Interviewer: The target is the bacterial arsenical resistance operon transcriptional repressor ArsD: MKKLTIYDPAMCCPTGVCGTDVDTKLVQLASFLGALDKSVFEVNRYGLTTEPAQYVSNVQVATMLKSEGVDVLPLVFLNDELLFSKDYPTVPTLSSKLGLASFSLFNK

The starting antibody Fv, numbered sequentially along each chain, is: VH: EVQLVESGGGLVQPGRSLRLSCTASGFTSSDDYNSWVRQAPGKGLEWVAEILKNRHSIHTEYAESVKGRFTISRDDSKSIVYLQMNSLRTEDTALYYCTRMGTGFSDDDSGHFYDVEVWGKGTTVTVSS VL: DIQMTQSPSSVSASVGDRVTITCRASQSVSYGLNWYQQKPGKAPKLLIYAASYLVSGVPSRFSGSGSGTDFTLTISSLQPEDFASYFCQQRYTPPRTFGGGTKVEME

Structure prediction before any mutation:
């Protein structure tokens, strides 16, 4: 099982899909993550203000936050490998990194 | 040292408007939660509204009791947060606090990379005929 | 909306007593739970964030525990300055609802 872990910056809710002005990139990302095959992927998504223990207990995350500040977020890991920092990936880019054949199923 | 000062409270008739201001001094990060919390006389705390502004998004949220009547906004150039309160009702009578919670990390708590939440002293809004 | 049920609503206690206050959320809020102290005529003061993390300068007699739906604030040995009202607040998702409060008063 592949473990996809996202350390989010401060957001209004766990996915950032809330309020009246919602970023379509975040909507597409939340949709894509929700549609992943849970027998293949374990998705963990942490919020900075609600689950700070997760940021502290991951040594790599804590070190990056201490040295670079919160502007390093989001941090996206596949298993223990850092895939993305500072900005959210697009669905096509993330899909490619996860080894999925076609992103067009989610983004057409 | 961050300090918050509210202003703009007063006595108003139902149906009228007020604008509250919250001025911050000291450290202010661009990645902040700013909120308004109210407390009616002899009552508990009620979250009213918040604004989150960071490099990824700008969000405002409101309690159901004030949605459509109140608007929170932020002027980063002046370090001021506003609460525009329209169509005021007697049940809006309360002491209004502004709050700020930064999302930067601090090393004042060993192993805790989390900013401290700051509250103002509050400004009183009384809505009565 | 996530409702926060806080109990007891009041407690009569003496200096040196152990005081326990509970807060229950109507659905999971993970660790997104703050505890506040409020003295008459003053703004609330944050004591504990993320369920169990003490704010710098808060005495170690205060502790928080729990996750999900059930949370506890404990004062291990009540001091004269601890007679106050205490509130929980969930920070997991808007609206950031407060519990109804607990007044800790001198017996």
């Amino acid at each position: 099982m592949k473990k996809l872990t996202i350390y989010d910056p401060a957001m209004c809710c766990p996915t950032g899909v809330c309020g009246t002005d919602v970023d379509t990139k975040l909507v597409q990302l939340a949709s894509f993550l929700g549609a992943l095959d849970k027998s293949v992927f374990e998705v963990n998504r942490y919020g900075l203000t609600t689950e700070p223990a997760q940021y502290v207990s991951n040594v790599q995350v804590a070190t990056m936050l201490k040295s670079e500040g919160v502007d390093v977020l989001p941090l996206v890991f596949l298993n223990d490998e850092l895939l993305f920092s500072k900005d959210y990936p697009t669905v096509p880019t993330l899909s490619s990194k996860l080894g999925l054949a076609s992103f067009s199923l989610f983004n057409k | 040292e961050v300090q918050l000062v509210e202003s703009g409270g007063g006595l108003v008739q139902p149906g009228r408007s007020l604008r509250l201001s919250c001025t911050a001094s000291g450290f202010t990060s661009s990645d902040d939660y700013n909120s308004w919390v109210r407390q009616a006389p002899g009552k508990g705390l009620e979250w009213v509204a918040e604004i989150l502004k960071n490099r990824h998004s700008i969000h405002t949220e409101y309690a159901e009791s004030v949605k459509g009547r109140f608007t929170i906004s932020r002027d980063d150039s002046k370090s001021i947060v506003y609460l525009q309160m329209n169509s005021l009702r007697t049940e809006d009578t309360a002491l209004y606090y502004c709050t700020r919670m930064g999302t930067g990390f601090s090393d004042d708590d060993s192993g805790h990379f989390y900013d401290v939440e700051v509250w103002g002293k509050g400004t009183t809004v009384t809505v009565s005929s | 909306d996530i409702q926060m049920t806080q109990s007891p609503s009041s407690v009569s206690a003496s200096v040196g007593d152990r005081v326990t206050i509970t807060c229950r959320a109507s659905q999971s809020v993970s660790y997104g739970l703050n505890w506040y102290q409020q003295k008459p005529g003053k703004a609330p003061k944050l004591l504990i964030y993320a369920a169990s993390y003490l704010v710098s300068g808060v005495p170690s007699r205060f502790s928080g525990s729990g996750s999900g739906t059930d949370f506890t604030l404990t004062i291990s040995s009540l001091q004269p300055e601890d007679f106050a009202s205490y509130f929980c607040q969930q920070r997991y998702t808007p609206p950031r609802t407060f519990g109804g409060g607990t007044k800790v008063e001198m017996e």

Designer: All structures and outcomes here are computed, not measured, so real binding may differ.

Interviewer: Would light p.Tyr92Leu + p.Pro94Ile be a step backward for this binder?

Designer: Yes, predicted binding worsens. Light Tyr92 rests against target Pro14 and Thr50, and light Pro94 against target Cys12. The variant has no reliable placement. Losing either the broad ring or proline's stiffness could unsettle this loop.

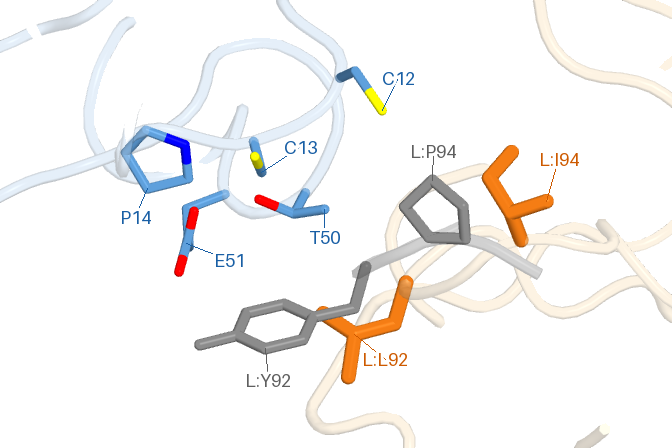
Light p.Tyr92Leu + p.Pro94Ile, with old side chains gray, new ones orange, and target residues including Cys12, Pro14 and Thr50 blue. The close-ups each come from a single predicted structure, whose polar contacts are dashed; only those that persist from model to model count as bonds in the text.

Interviewer: How would you describe the impact of heavy p.Asn54Ser + light p.Ser30Asp on binding?

Designer: Negative, the prediction suggests. Heavy Asn54 hydrogen-bonds to the target's Ala10 backbone, and light Ser30 to target Glu51. The new contacts are uncertain, but serine may fall short of that backbone, and aspartate may repel the glutamate.

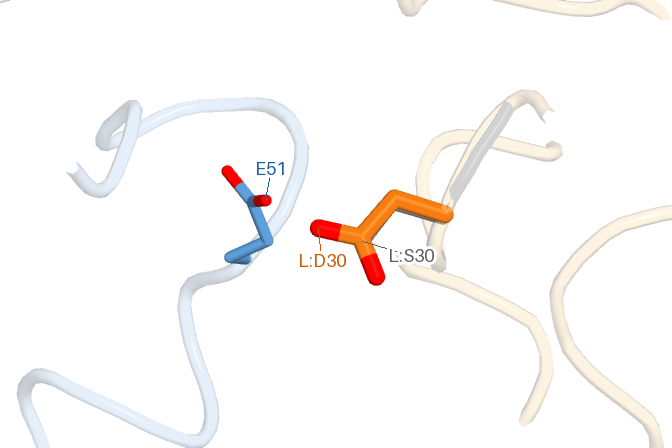
Light p.Ser30Asp, overlaid on the earlier pose, beside target Glu51.

Interviewer: Tell me whether heavy p.Tyr33Trp + p.Gly104Phe affects binding.

Designer: It doesn't appear to in the model, so neither is kept. Heavy Tyr33 touches target Ala10 and Thr49 and hydrogen-bonds to the Met11 backbone; tryptophan instead leans on Met11 and Cys12. Heavy Gly104 grazes target Val70, while phenylalanine finds no lasting partner. Heavy Phe113 gains target Tyr55 and Leu65, so gains may offset losses.

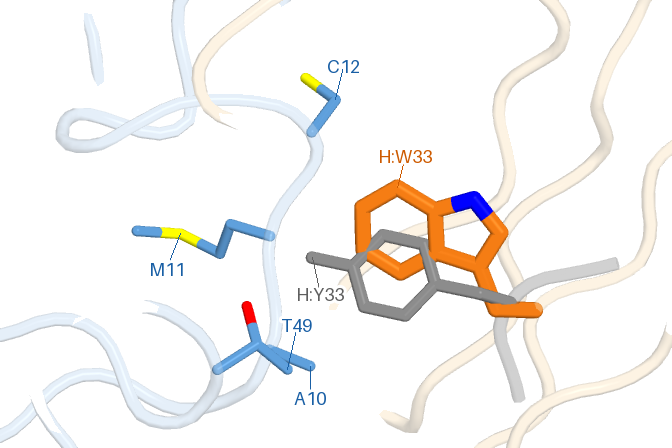
Heavy p.Tyr33Trp with target Ala10, Met11, Cys12 and Thr49.

Interviewer: Would heavy p.Leu52Met + p.His56Val set the binder back?

Designer: Yes, modelled binding weakens. Heavy Leu52 covers target Ala10 and Met11. Heavy His56 nestles against target Pro9, Pro74 and Tyr88 and hydrogen-bonds to the Leu73 backbone. No dependable arrangement emerges afterward, though valine's side chain cannot make that bond.

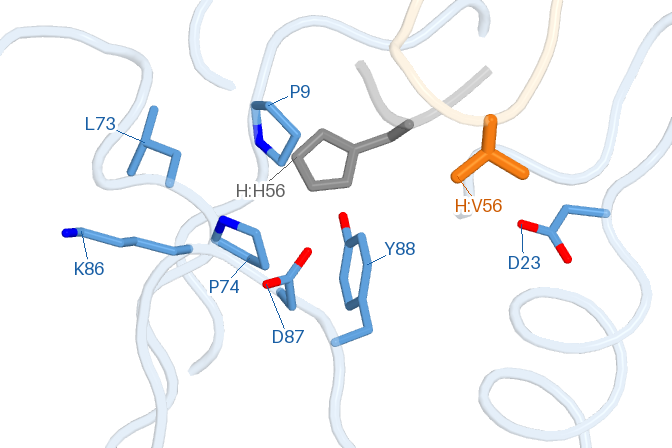
Heavy p.His56Val, overlaid on the earlier pose, near target Pro9, Leu73, Pro74 and Tyr88.

Interviewer: What impact does heavy p.Arg55Pro + p.Thr103Leu have?

Designer: A negative one is expected. Heavy Arg55 hydrogen-bonds to the target backbone at Asp71, Leu73 and Lys86 and forms a salt bridge with Asp87. Heavy Thr103 meets target Ala10 and Leu48. The variant's position is unresolved, but proline cannot donate those bonds and may bend the loop.

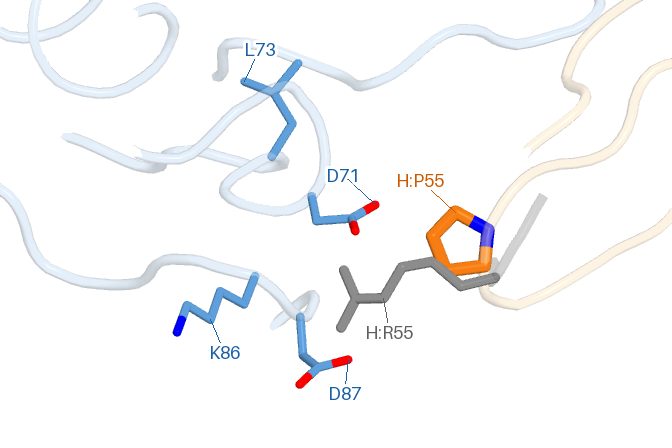
Heavy p.Arg55Pro, overlaid on the earlier pose, with target Asp71, Leu73, Lys86 and Asp87.

Interviewer: Tell me whether light p.Thr93Ser + p.Arg96Tyr changes binding.

Designer: It seems to: predicted binding weakens. Light Thr93 only brushes target Cys12 and Cys13, whereas light Arg96 hydrogen-bonds to the Cys12 backbone. Losing that long donor is a plausible cause, though the new geometry is unclear.

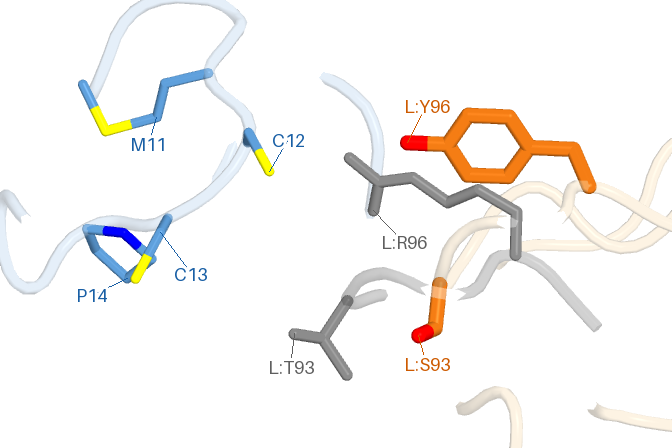
Light p.Thr93Ser + p.Arg96Tyr beside target Met11 through Pro14.

Interviewer: Would heavy p.Arg55Lys + light p.Thr93Phe be a step backward?

Designer: No, a large predicted step forward, and it becomes the running best. Heavy Lys55 keeps the backbone bonds to target Asp71 and Lys86 but gives up the Leu73 bond and Asp87 salt bridge. Light Phe93 now presses against target Cys13, while light Pro94 loses target Cys12. An aromatic ring suits cysteine's polarizable sulfur, but either substitution could drive the gain.

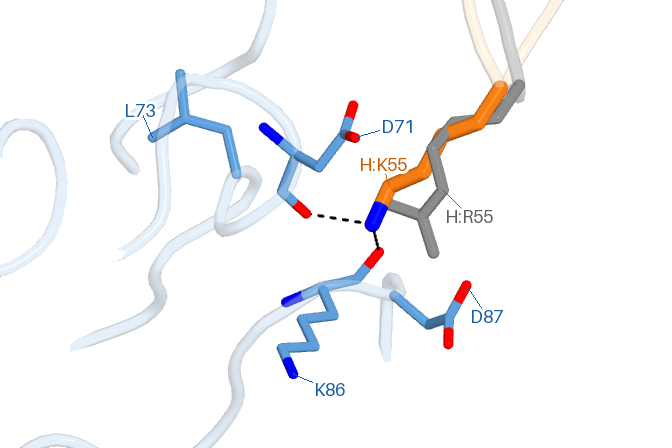
Heavy p.Arg55Lys with target Asp71, Leu73, Lys86 and Asp87.

Interviewer: How would you describe the effect of heavy p.Thr103Met + p.Phe105Asn?

Designer: Strongly negative, by prediction. In the running best, heavy Thr103 skims the target, while heavy Phe105 lies against target Ala62, Leu65 and Lys66. The variant cannot be placed with confidence. Small, polar asparagine probably suits that largely nonpolar helix face poorly.

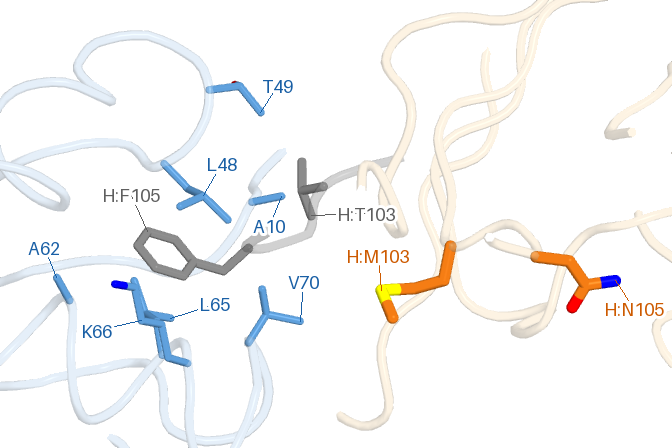
Heavy p.Thr103Met + p.Phe105Asn, overlaid on the earlier pose, near target Leu48, Ala62, Leu65 and Lys66.

Interviewer: Does heavy p.Phe105Trp + light p.Gly32His affect binding?

Designer: It seems to: modelled binding falls sharply, leaving no trustworthy pose. Tryptophan may be too bulky where heavy Phe105 meets that same helix. Light Gly32 just reaches target Thr50, so histidine could also cause crowding.

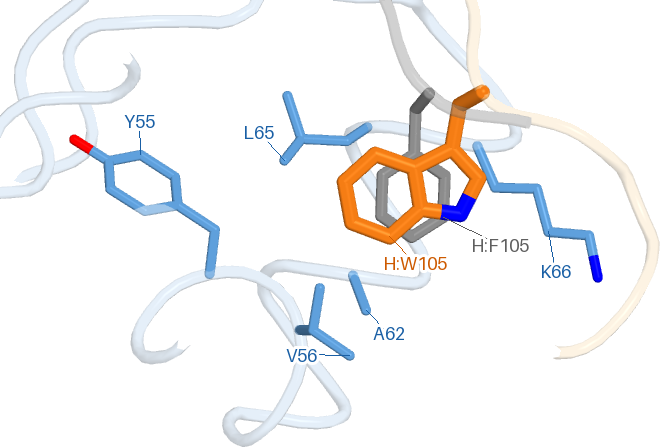
Heavy p.Phe105Trp with target Tyr55, Val56, Ala62, Leu65 and Lys66.

Interviewer: Would light p.Gly32Thr + p.Tyr92Ile be a setback?

Designer: Yes, predicted binding is far worse. Light Tyr92 lies on target Pro14 and Thr50, with light Gly32 close to the latter. The replacements' contacts are unknown, but branched side chains may fit badly where a flat ring and tiny glycine sit.

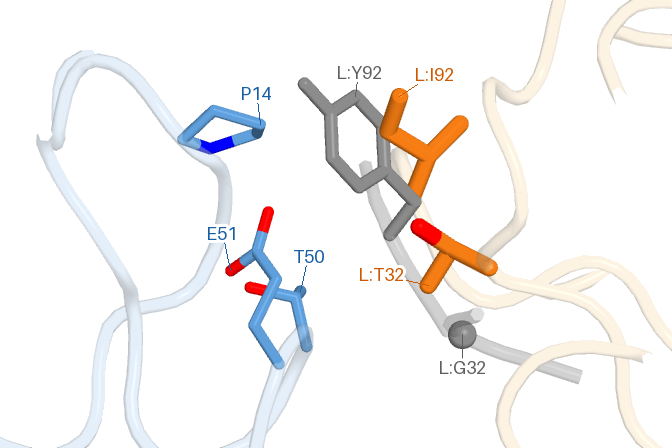
Light p.Gly32Thr + p.Tyr92Ile with target Pro14, Thr50 and Glu51.

Interviewer: What is the impact of heavy p.Asp107Pro + light p.Phe93Ser?

Designer: Negative, according to the model. Heavy Asp107 has no stable partner, and proline merely grazes target Lys66. Light Ser93 only brushes target Cys12 and Cys13, and light Tyr92 loses target Thr50. That suggests the ring against Cys13 matters, without isolating it.

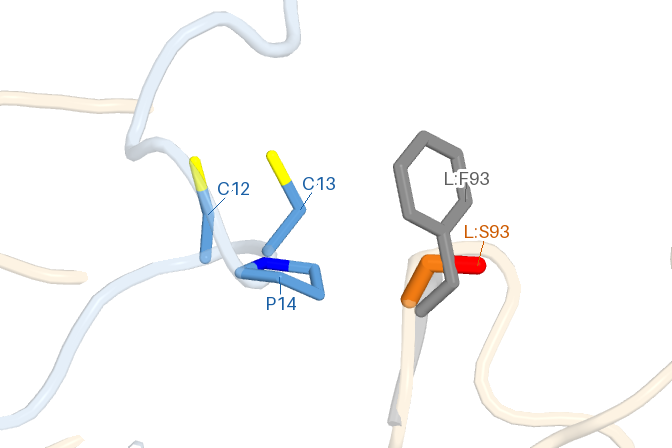
Light p.Phe93Ser beside target Cys12, Cys13 and Pro14.

Interviewer: Tell me whether heavy p.His112Phe + light p.Tyr53Phe affects binding.

Designer: It seems to: predicted binding improves, and both join the running best. Light Tyr53 touches target Pro52; phenylalanine covers Ala53 too, a nonpolar patch that may prefer a ring without the hydroxyl. Heavy His112 contacts target Val56, whereas its replacement holds nothing steadily, so the contacts explain no benefit there.

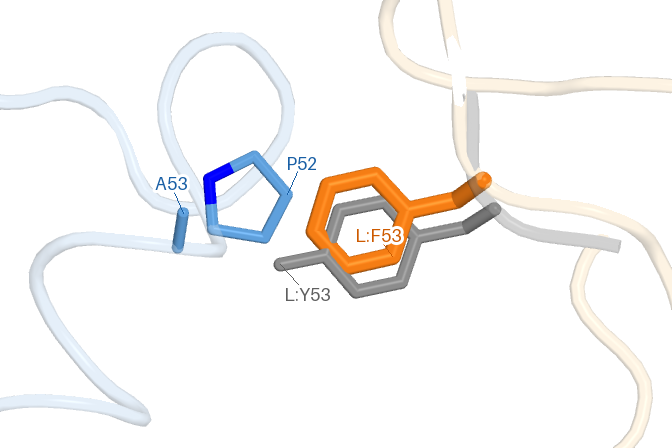
Light p.Tyr53Phe with target Pro52 and Ala53.

Interviewer: Would light p.Tyr31Lys + p.Ala50Leu take the binder backward?

Designer: Yes, expected binding worsens greatly. Light Lys31 loses tyrosine's faint contact with target Thr50 and Glu51. Light Leu50 keeps alanine's contact with target Pro52 and adds Thr50, but light Phe53 loses Pro52, and light Ser30 its bond to Glu51. Leucine may displace its neighbours, outweighing new heavy-chain contacts with target Cys12, Val70 and Leu73.

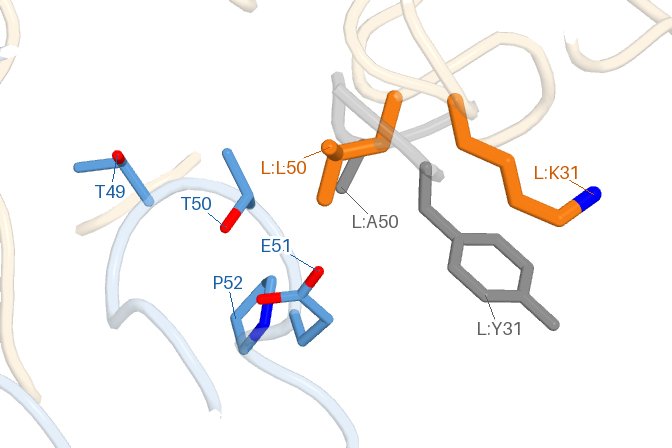
Light p.Tyr31Lys + p.Ala50Leu beside target Thr49 through Pro52.

Interviewer: How would you describe the impact of heavy p.Asn54Ser + p.Phe113Tyr?

Designer: Most likely negative, going by the prediction. Heavy Ser54 loses asparagine's bond to the target's Ala10 backbone, and neither ring at heavy position 113 makes lasting contact here. Both steps containing this serine fare worse, which points toward the lost bond, although each includes another substitution.

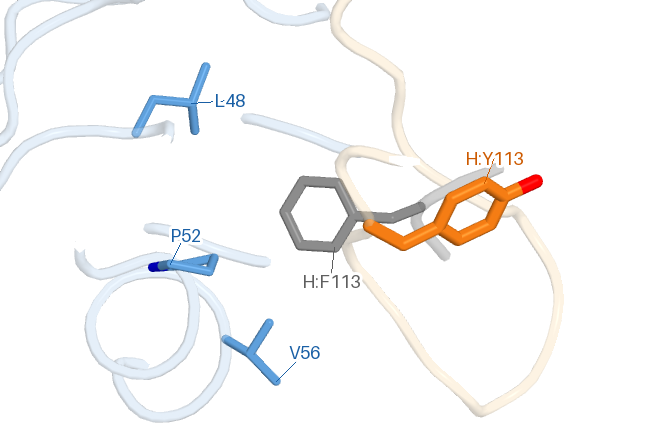
Heavy p.Phe113Tyr near target Leu48, Pro52 and Val56.

Interviewer: Tell me whether heavy p.Asp31Asn + p.Thr103Tyr makes a difference.

Designer: It seems to: computed binding improves, and both are kept. Heavy Thr103 only skims the surface, while tyrosine settles against target Leu48 and Val70 and hydrogen-bonds to Thr49, apparently suiting this mixed patch. Neither residue at heavy position 31 engages steadily. Heavy His56 gains target Pro9 and the Leu73 backbone bond, heavy His59 gains target Cys12, and heavy Phe105 loses target Ala62.

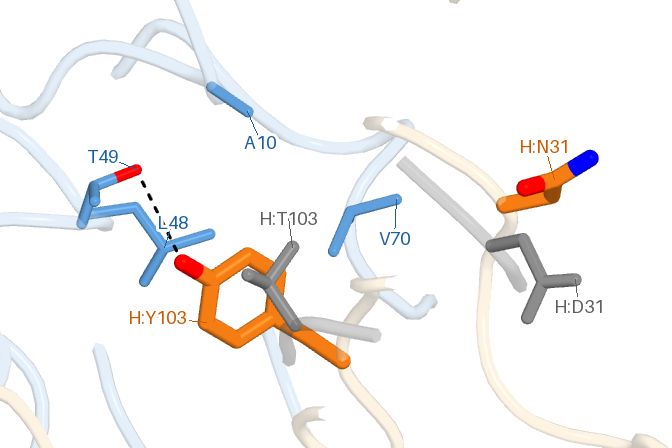
Heavy p.Asp31Asn + p.Thr103Tyr with target Ala10, Leu48, Thr49 and Val70.

Interviewer: Which design comes out best overall?

Designer: The one carrying heavy p.Asp31Asn + p.Arg55Lys + p.Thr103Tyr + p.His112Phe and light p.Tyr53Phe + p.Thr93Phe. It has a confidently modelled interface and is predicted to bind far better than the start: VH: EVQLVESGGGLVQPGRSLRLSCTASGFTSSNDYNSWVRQAPGKGLEWVAEILKNKHSIHTEYAESVKGRFTISRDDSKSIVYLQMNSLRTEDTALYYCTRMGYGFSDDDSGFFYDVEVWGKGTTVTVSS VL: DIQMTQSPSSVSASVGDRVTITCRASQSVSYGLNWYQQKPGKAPKLLIYAASFLVSGVPSRFSGSGSGTDFTLTISSLQPEDFASYFCQQRYFPPRTFGGGTKVEME

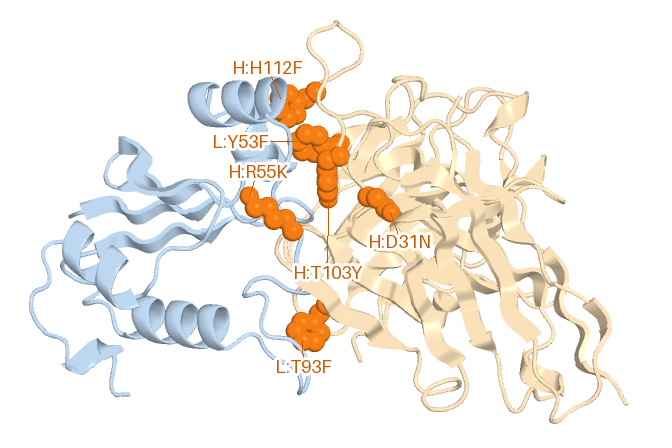
The final complex, with the target pale blue, the binder pale orange and the changed side chains as orange spheres.

Interviewer: What does this target want from a binder?

Designer: The predictions favor hydrogen-bond donors that reach its loop backbones: heavy Tyr33, Asn54 and light Arg96 along target Ala10 to Cys12, and heavy Lys55 and His56 at target Asp71, Leu73 and Lys86.

They also favor rings on its nonpolar patches: heavy Tyr103 on target Leu48 and Val70, heavy Phe105 on Leu65, light Phe53 on Pro52 and Ala53, and light Tyr92 and Phe93 on Pro14 and Cys13. In the final model, heavy Phe112 and Phe113 also gather around target Val56.

Because the substitutions come in pairs, the cautions are inferences: keep light positions 32 and 50 small, avoid an acid facing target Glu51, and avoid stripping out the backbone donors or replacing heavy Phe105 and light Tyr92.